# Shaping a helical minibinder against the ribonuclease VapC

The target is VapC from Pseudomonadota, a member of a family of ribonucleases best known as the toxins of bacterial toxin–antitoxin systems.

Target sequence: MSAVATVPNLPTGRRYLLDTNIVSHVIRAKDASLLARVAQTPMGRIAISSVSLAELEYGWQRAGRPPGLRLRIDAFVQRVDVLVWNDDVARCHGEVRAAWEARGVSLADLDMMIAAHAVAMDCILVSRDQAFGHVPDRLVLEVW

The site is mostly helical. One side runs from Val26 to Gly44 and includes Ile27, a loop carrying Lys30, then Leu35, Val38, Ala39 and another loop at Met43. The other runs from Gly68 through Leu71, Arg72, Ala75, Phe76 and Gln78 to Arg79. The binder is an 83-residue miniprotein that meets this surface with its second and third helices.

Starting binder: SDLEKYEAMIKEMEDLLSLFEKKVNEYLRKGGKDEEIKEEIRNIAQVFLFKFILYHSKIEDLGFSTDAISSIFKKFMKVKKRL

Predicted complex (target, then binder):
Amino acid sequence: MSAVATVPNLPTGRRYLLDTNIVSHVIRAKDASLLARVAQTPMGRIAISSVSLAELEYGWQRAGRPPGLRLRIDAFVQRVDVLVWNDDVARCHGEVRAAWEARGVSLADLDMMIAAHAVAMDCILVSRDQAFGHVPDRLVLEVW
Amino acid sequence: SDLEKYEAMIKEMEDLLSLFEKKVNEYLRKGGKDEEIKEEIRNIAQVFLFKFILYHSKIEDLGFSTDAISSIFKKFMKVKKRL
């Protein structure tokens, strides 16, 4: 029995890291094709950076703490993995940001941190922001 | 009618919660080690969580109170914490 090679409850393949804008679209529930794609992806295969969670929490506070949005954020966070932006990610960020900026990449600070998180964790970054398409290597990007 | 749509969404969420709780109770009763039941729980939770996001938004758009679906979600979270 090849139990190690065929452990059925472990995710296989690379995880998807959703950028903050994608997460906002899911939570607003207005994009049917995006919701279908997320719903069909197994638990354990979808992640967000704690940076994106921080942005969502700030947005909720700025909006005056709407109770409905609170519950939708809570449900989403239960459905996905929240990846900690830790010291290993920070070291990766320093390396890739310097290399990318030396080659002319221009990203907002938080987008740079999320892209580096995807690289550090070997994730596919999911985004509709064309700025990520200018990143020359190491970043694997999909559009959903 | 919008009322029929609302009532259908609430019933679906109630049925999902009931199924989730039933499977969690079964899993714990059997010692919390049956991997097949654990996978069933994960699948039910996956459907529940996305239907909640979708239906909470639709109920707001239709102009109905979200109190019932919010209560169902809070009960789901209490059951989930037993795991």

All structures here are models, and every verdict on binding is a prediction drawn from the modeled interface, with nothing measured. Each step makes one substitution in the incumbent, the best design so far, and is judged against it.

## Helix 2, near the target's Ala39 and Arg79

The first step, Gln46Gly, is predicted to be advantageous. The binder's Gln46 lies against the target's Pro42, Met43 and Arg79 and forms a hydrogen bond with the backbone of Thr41. Glycine gives up those side-chain contacts, and its own backbone forms a hydrogen bond with Arg79.

Glycine usually costs a helix some stability, so the result is a little surprising. A plausible reading is that removing the side chain gives the arginine room to reach the binder's main chain. The Gly46 design becomes the incumbent.

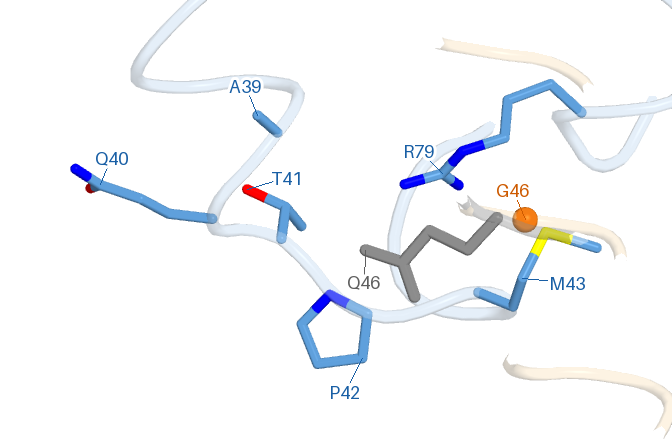
Gln46Gly near the target's Thr41, Pro42, Met43 and Arg79, with the old side chain in gray, the new residue in orange and target residues in blue. The close-ups each come from a single predicted structure, whose polar contacts are dashed; the text counts only contacts that most of the models share.

One helical turn along, Phe50Ile gives a better predicted binder. In the incumbent, the phenylalanine ring rests on the target's Leu35, Val38 and Ala39. Isoleucine keeps Val38 and Ala39, lets go of Leu35 and picks up Arg79. A compact, branched side chain may fit beside that arginine more comfortably than a broad ring. Ile50 joins Gly46 in the incumbent.

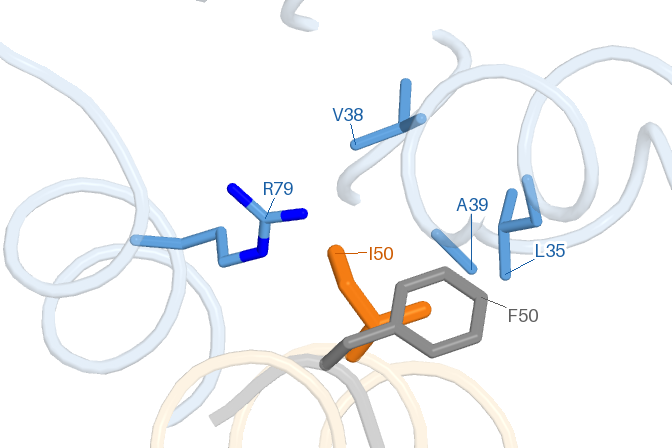
Phe50Ile among the target's Leu35, Val38, Ala39 and Arg79.

Glu39Gln is predicted to be tolerated, with no real gain or loss. The binder's Glu39 has no lasting contact with VapC, and the uncharged glutamine only grazes the target's Pro8 and Asn9. So faint a touch seems to count for little, and the incumbent keeps its glutamate.

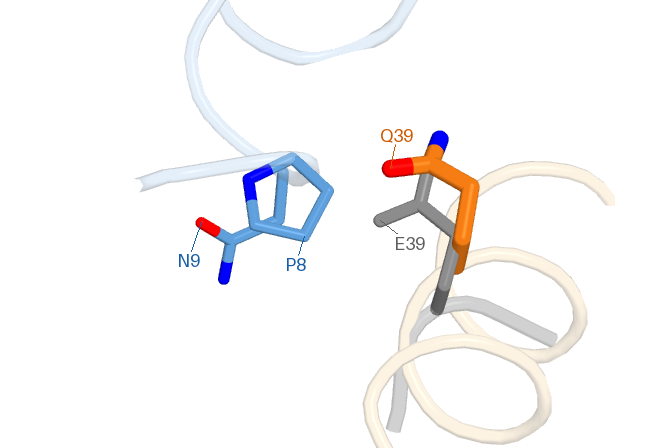
Glu39Gln with the target's Pro8 and Asn9.

## The Phe76 patch and the stretch of helix 2 leading to it

With Ile53Lys, the design is far less likely to bind, by the model. The binder's Ile53 sits against the target's Ile27, Ala75 and Phe76, a nonpolar cluster, and also touches Arg72. The lysine variant yields no reliable bound arrangement, so its contacts cannot be described.

The likely trouble is the cost of taking a charged amine out of water and putting it among hydrocarbon groups, with a positive arginine next door. Ile53 stays.

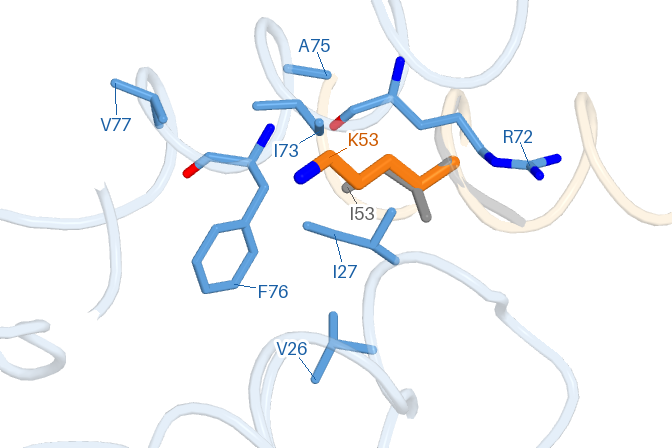
Ile53Lys, with the variant laid onto the earlier design's pose, near the target's Ile27, Arg72, Ala75 and Phe76.

Arg42Met leaves predicted binding about where it was. The binder's Arg42 leans on the target's Met43 and donates a hydrogen bond to its backbone. Methionine keeps the side-chain contact but loses the bond. Either that bond is worth little, or nonpolar contact makes up for it. The substitution is not carried forward.

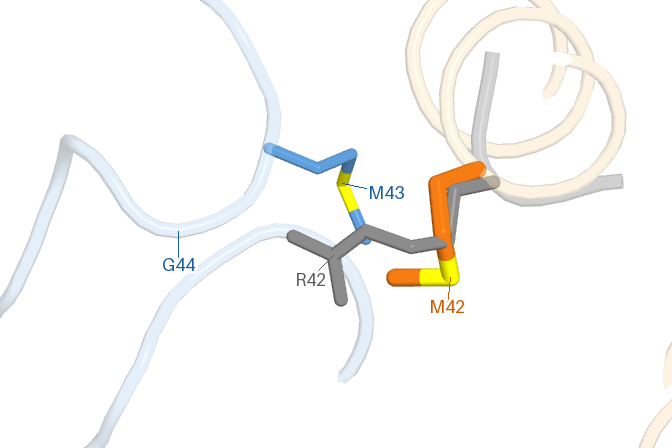
Arg42Met beside the target's Met43 and Gly44.

Val47Thr is likewise predicted to be neutral. Threonine has nearly the shape of valine, with a hydroxyl in place of a methyl group, and neither makes sustained contact with VapC. Although its neighbor Gly46 meets the target, position 47 appears to lie outside the interface. The incumbent retains valine.

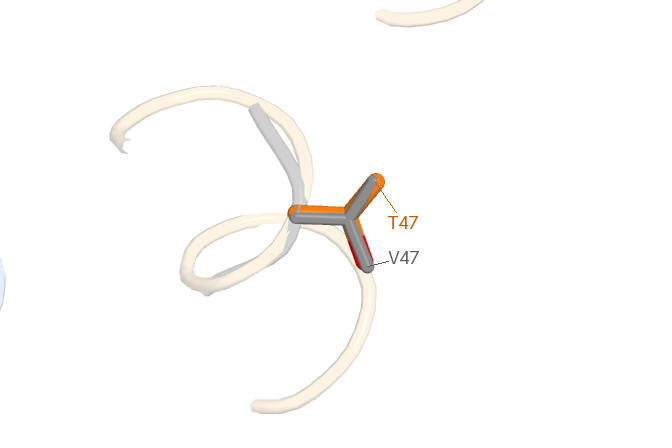
Val47Thr, with no target residue close enough to be drawn.

## The target's Lys30 loop and the binder's helix 1

Ser57Trp makes a poorer predicted binder. The small hydroxyl-bearing Ser57 forms two hydrogen bonds with the target, one to the backbone of Arg28 and one to Lys30. Tryptophan replaces these with packing against Ala29 and Lys30. The effect also spreads a turn along the helix, where the binder's Asp61 loses its salt bridge to Lys30.

The bulky ring probably disrupts a small polar network, and the surface it covers does not repay the loss. The serine is kept.

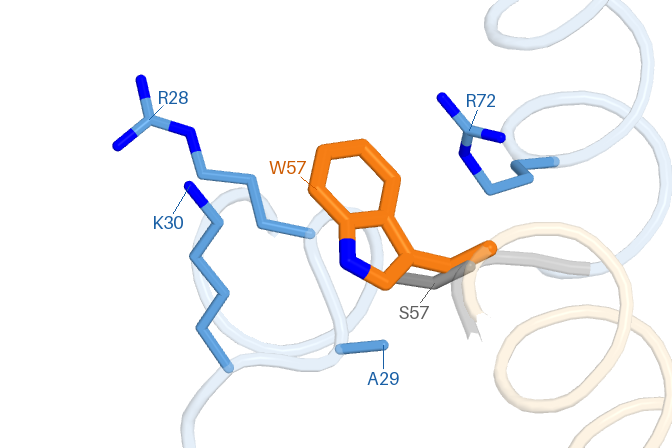
Ser57Trp next to the target's Arg28, Ala29, Lys30 and Arg72.

In helix 1, Met9Leu is predicted to be tolerated without improving anything. One hydrophobic side chain replaces another of similar size, and neither settles against the target. With no contact at stake, an even result is unsurprising, and Met9 remains.

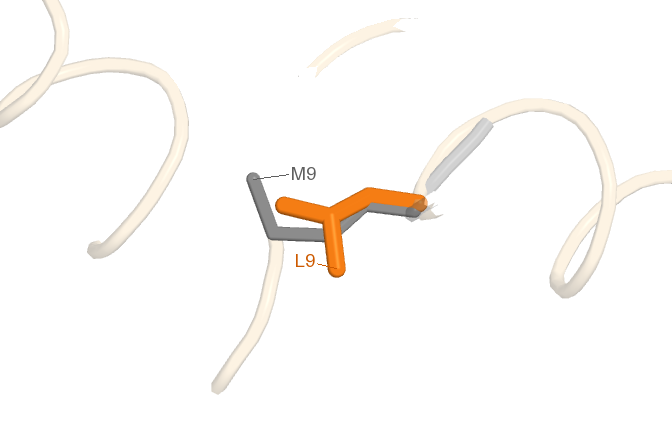
Met9Leu, which has no target residue near enough to show.

## Around the target's Leu71, Gln78 and Arg79

By the model, Lys80Leu is about as likely to bind as the incumbent. Lys80, near the end of the binder's helix 3, forms a hydrogen bond with the target's Gln78. Leucine cannot make that bond and rests against the glutamine instead. The two kinds of contact seem to be worth about the same here, and the lysine stays.

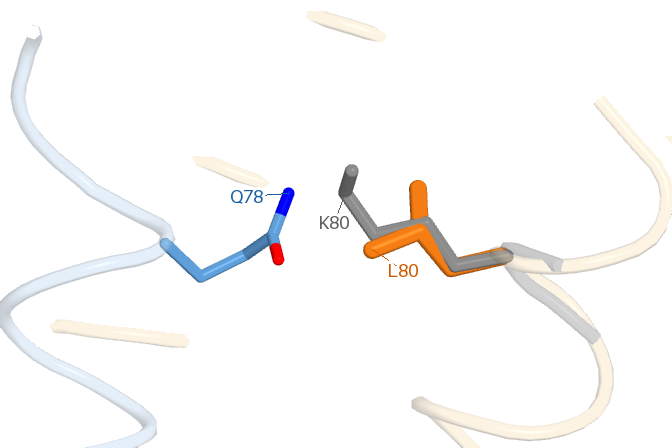
Lys80Leu alongside the target's Gln78.

Back on helix 2, Ile50Thr brings no appreciable change in predicted binding. Isoleucine touches the target's Val38, Ala39 and Arg79. Threonine holds on to Ala39, loses Val38 and turns the Arg79 contact into a hydrogen bond.

Both residues branch close to the backbone and both engage Arg79, which the earlier phenylalanine does not. That suggests compact shape matters more here than being strictly hydrophobic. With no gain, Ile50 keeps its place.

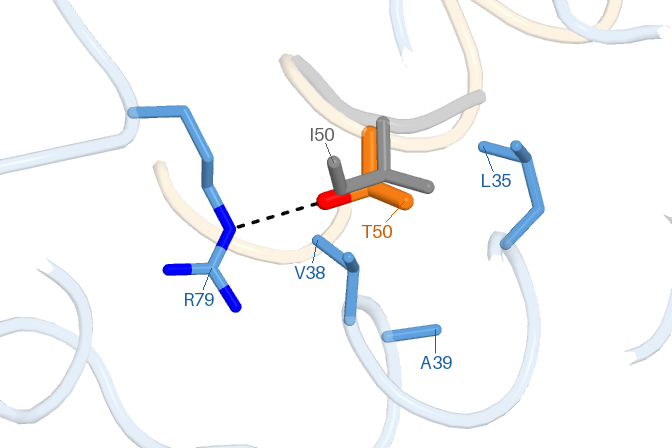
Ile50Thr with the target's Leu35, Val38, Ala39 and Arg79.

Lys74His, on helix 3, is predicted to make no difference. Lysine and histidine each just brush the target's Leu71. Trading a long, charged chain for a short ring therefore alters little that VapC encounters, and the incumbent is unchanged.

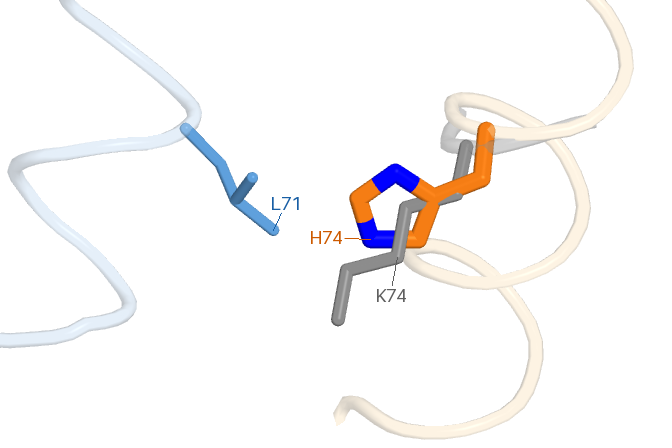
Lys74His near the target's Leu71.

Phe52Met is also predicted to be tolerated, finishing level with the incumbent. The binder's Phe52 covers the target's Leu71 and Ala75. The slimmer methionine contacts only Leu71, while the binder's His56 gains a contact with that same leucine. This rearrangement may offset the loss at Ala75, and it suggests that an aromatic ring is not essential. Phe52 is retained.

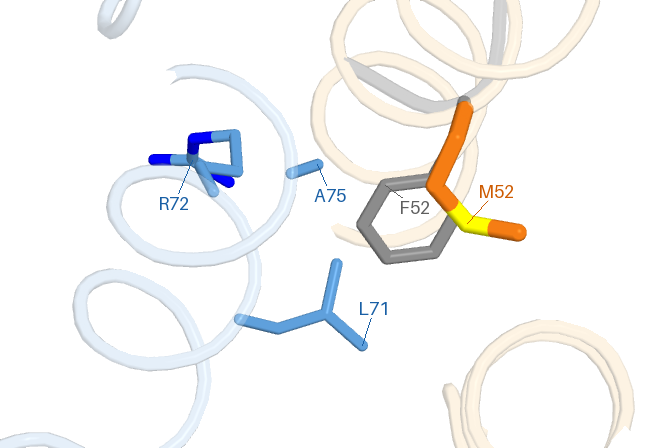
Phe52Met by the target's Leu71, Arg72 and Ala75.

## The rim of the site and the surface between Leu35 and Phe76

Arg42Leu is neither a better nor a poorer predicted binder. Like methionine before it, leucine stays against the target's Met43 and gives up the arginine's hydrogen bond to the backbone. All three side chains offer a hydrocarbon surface to Met43, which may be all this position needs. Arg42 stays.

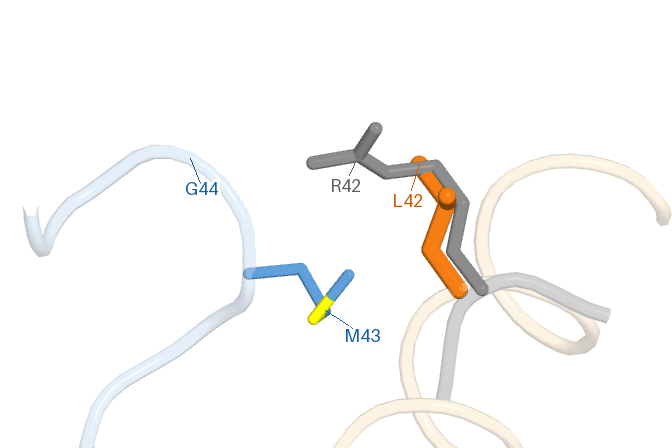
Arg42Leu beside the target's Met43 and Gly44.

For Lys80Asn, the prediction is again essentially unchanged. The shorter asparagine hardly reaches the target's Gln78, and the lysine's hydrogen bond disappears. Since a hydrogen bond, a nonpolar contact and a glancing touch all fare alike, position 80 probably contributes little. The incumbent keeps Lys80.

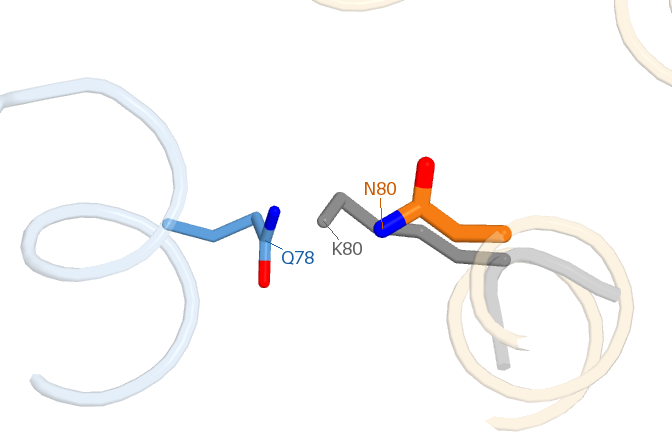
Lys80Asn with the target's Gln78.

Leu54Phe is predicted to be tolerated but brings no advantage. The binder's Leu54 lies against the target's Leu35, and phenylalanine does the same. There seems to be room for the larger ring, but it finds no additional partner. Leucine is kept.

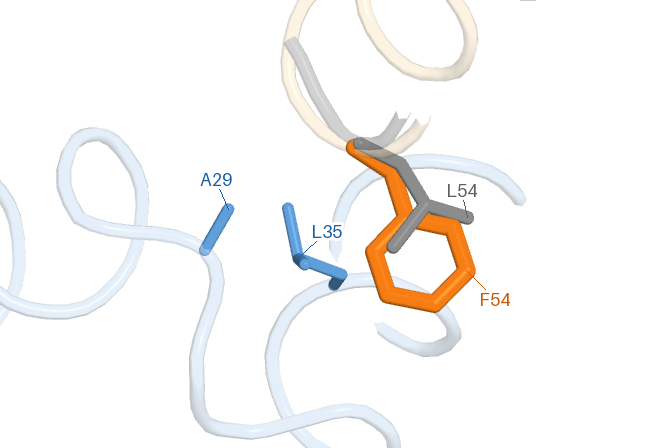
Leu54Phe near the target's Ala29 and Leu35.

Ile53Tyr is predicted to be severely damaging. Tyrosine still contacts the target's Ala75 and Phe76 and adds Val26, but it loses the isoleucine's contacts with Ile27 and Arg72. Nearby, the binder's His56 no longer packs against Arg72, and Ser57 loses its hydrogen bond to the backbone of Arg28. New packing between the binder's Lys80 and the target's Gln78 does not rescue the design.

The ring is probably too large for this spot and unsettles its neighbors. Lysine and tyrosine are both longer than isoleucine and both end in a polar group, so the two results together point to a snug, nonpolar seat. Ile53 remains.

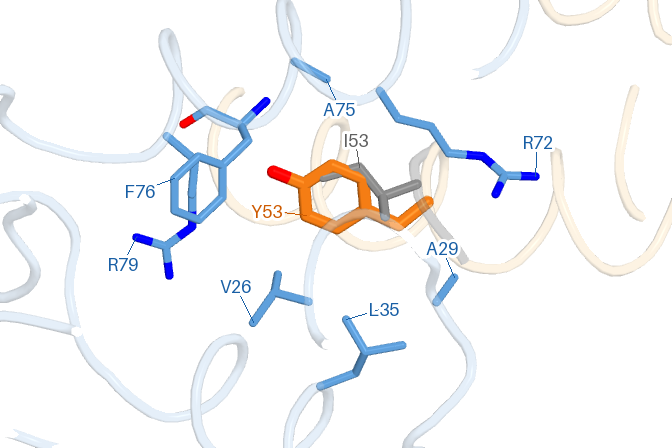
Ile53Tyr among the target's Val26, Arg72, Ala75 and Phe76.

## The whole interface

The best design overall carries Gln46Gly and Phe50Ile. It is a better predicted binder than the starting design, and its interface is modeled with confidence.

Final binder: SDLEKYEAMIKEMEDLLSLFEKKVNEYLRKGGKDEEIKEEIRNIAGVFLIKFILYHSKIEDLGFSTDAISSIFKKFMKVKKRL

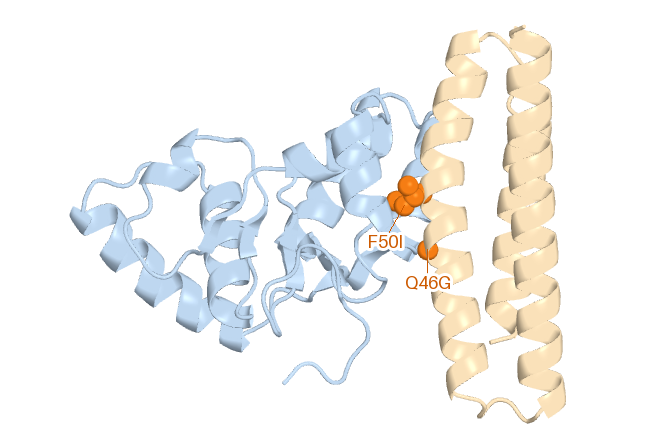
The final complex, with the target in pale blue, the binder in pale orange and the substituted positions 46 and 50 as orange spheres.

## What VapC wants from a binder

The predictions favor an interface carried mainly by helix 2, with a compact hydrophobic side chain at binder position 53. Isoleucine there meets the target's Ile27, Arg72, Ala75 and Phe76. Around it, the binder's Leu49, Phe52 and Leu54 add nonpolar contact, with methionine an acceptable alternative at 52 and phenylalanine at 54.

Near the target's Arg79, the predictions favor less bulk: glycine over glutamine at binder position 46, and a branched isoleucine or threonine over phenylalanine at 50. Toward the Lys30 loop they favor a small hydrogen-bonding residue at 57, alongside the salt bridge from Asp61. The binder's His56 and Glu60 engage the target's Arg72, while Phe73 and Met77 cover the surface from Leu71 to Gln78. These four, like Leu49 and Asp61, are never substituted, so their roles rest on modeled contacts alone.

Binder positions 9, 39, 42, 47, 74 and 80 accept the substitutions tried, with no predicted gain. The changes to avoid, by the model, are a bulky ring at 57 and, above all, a charged or large polar side chain at 53.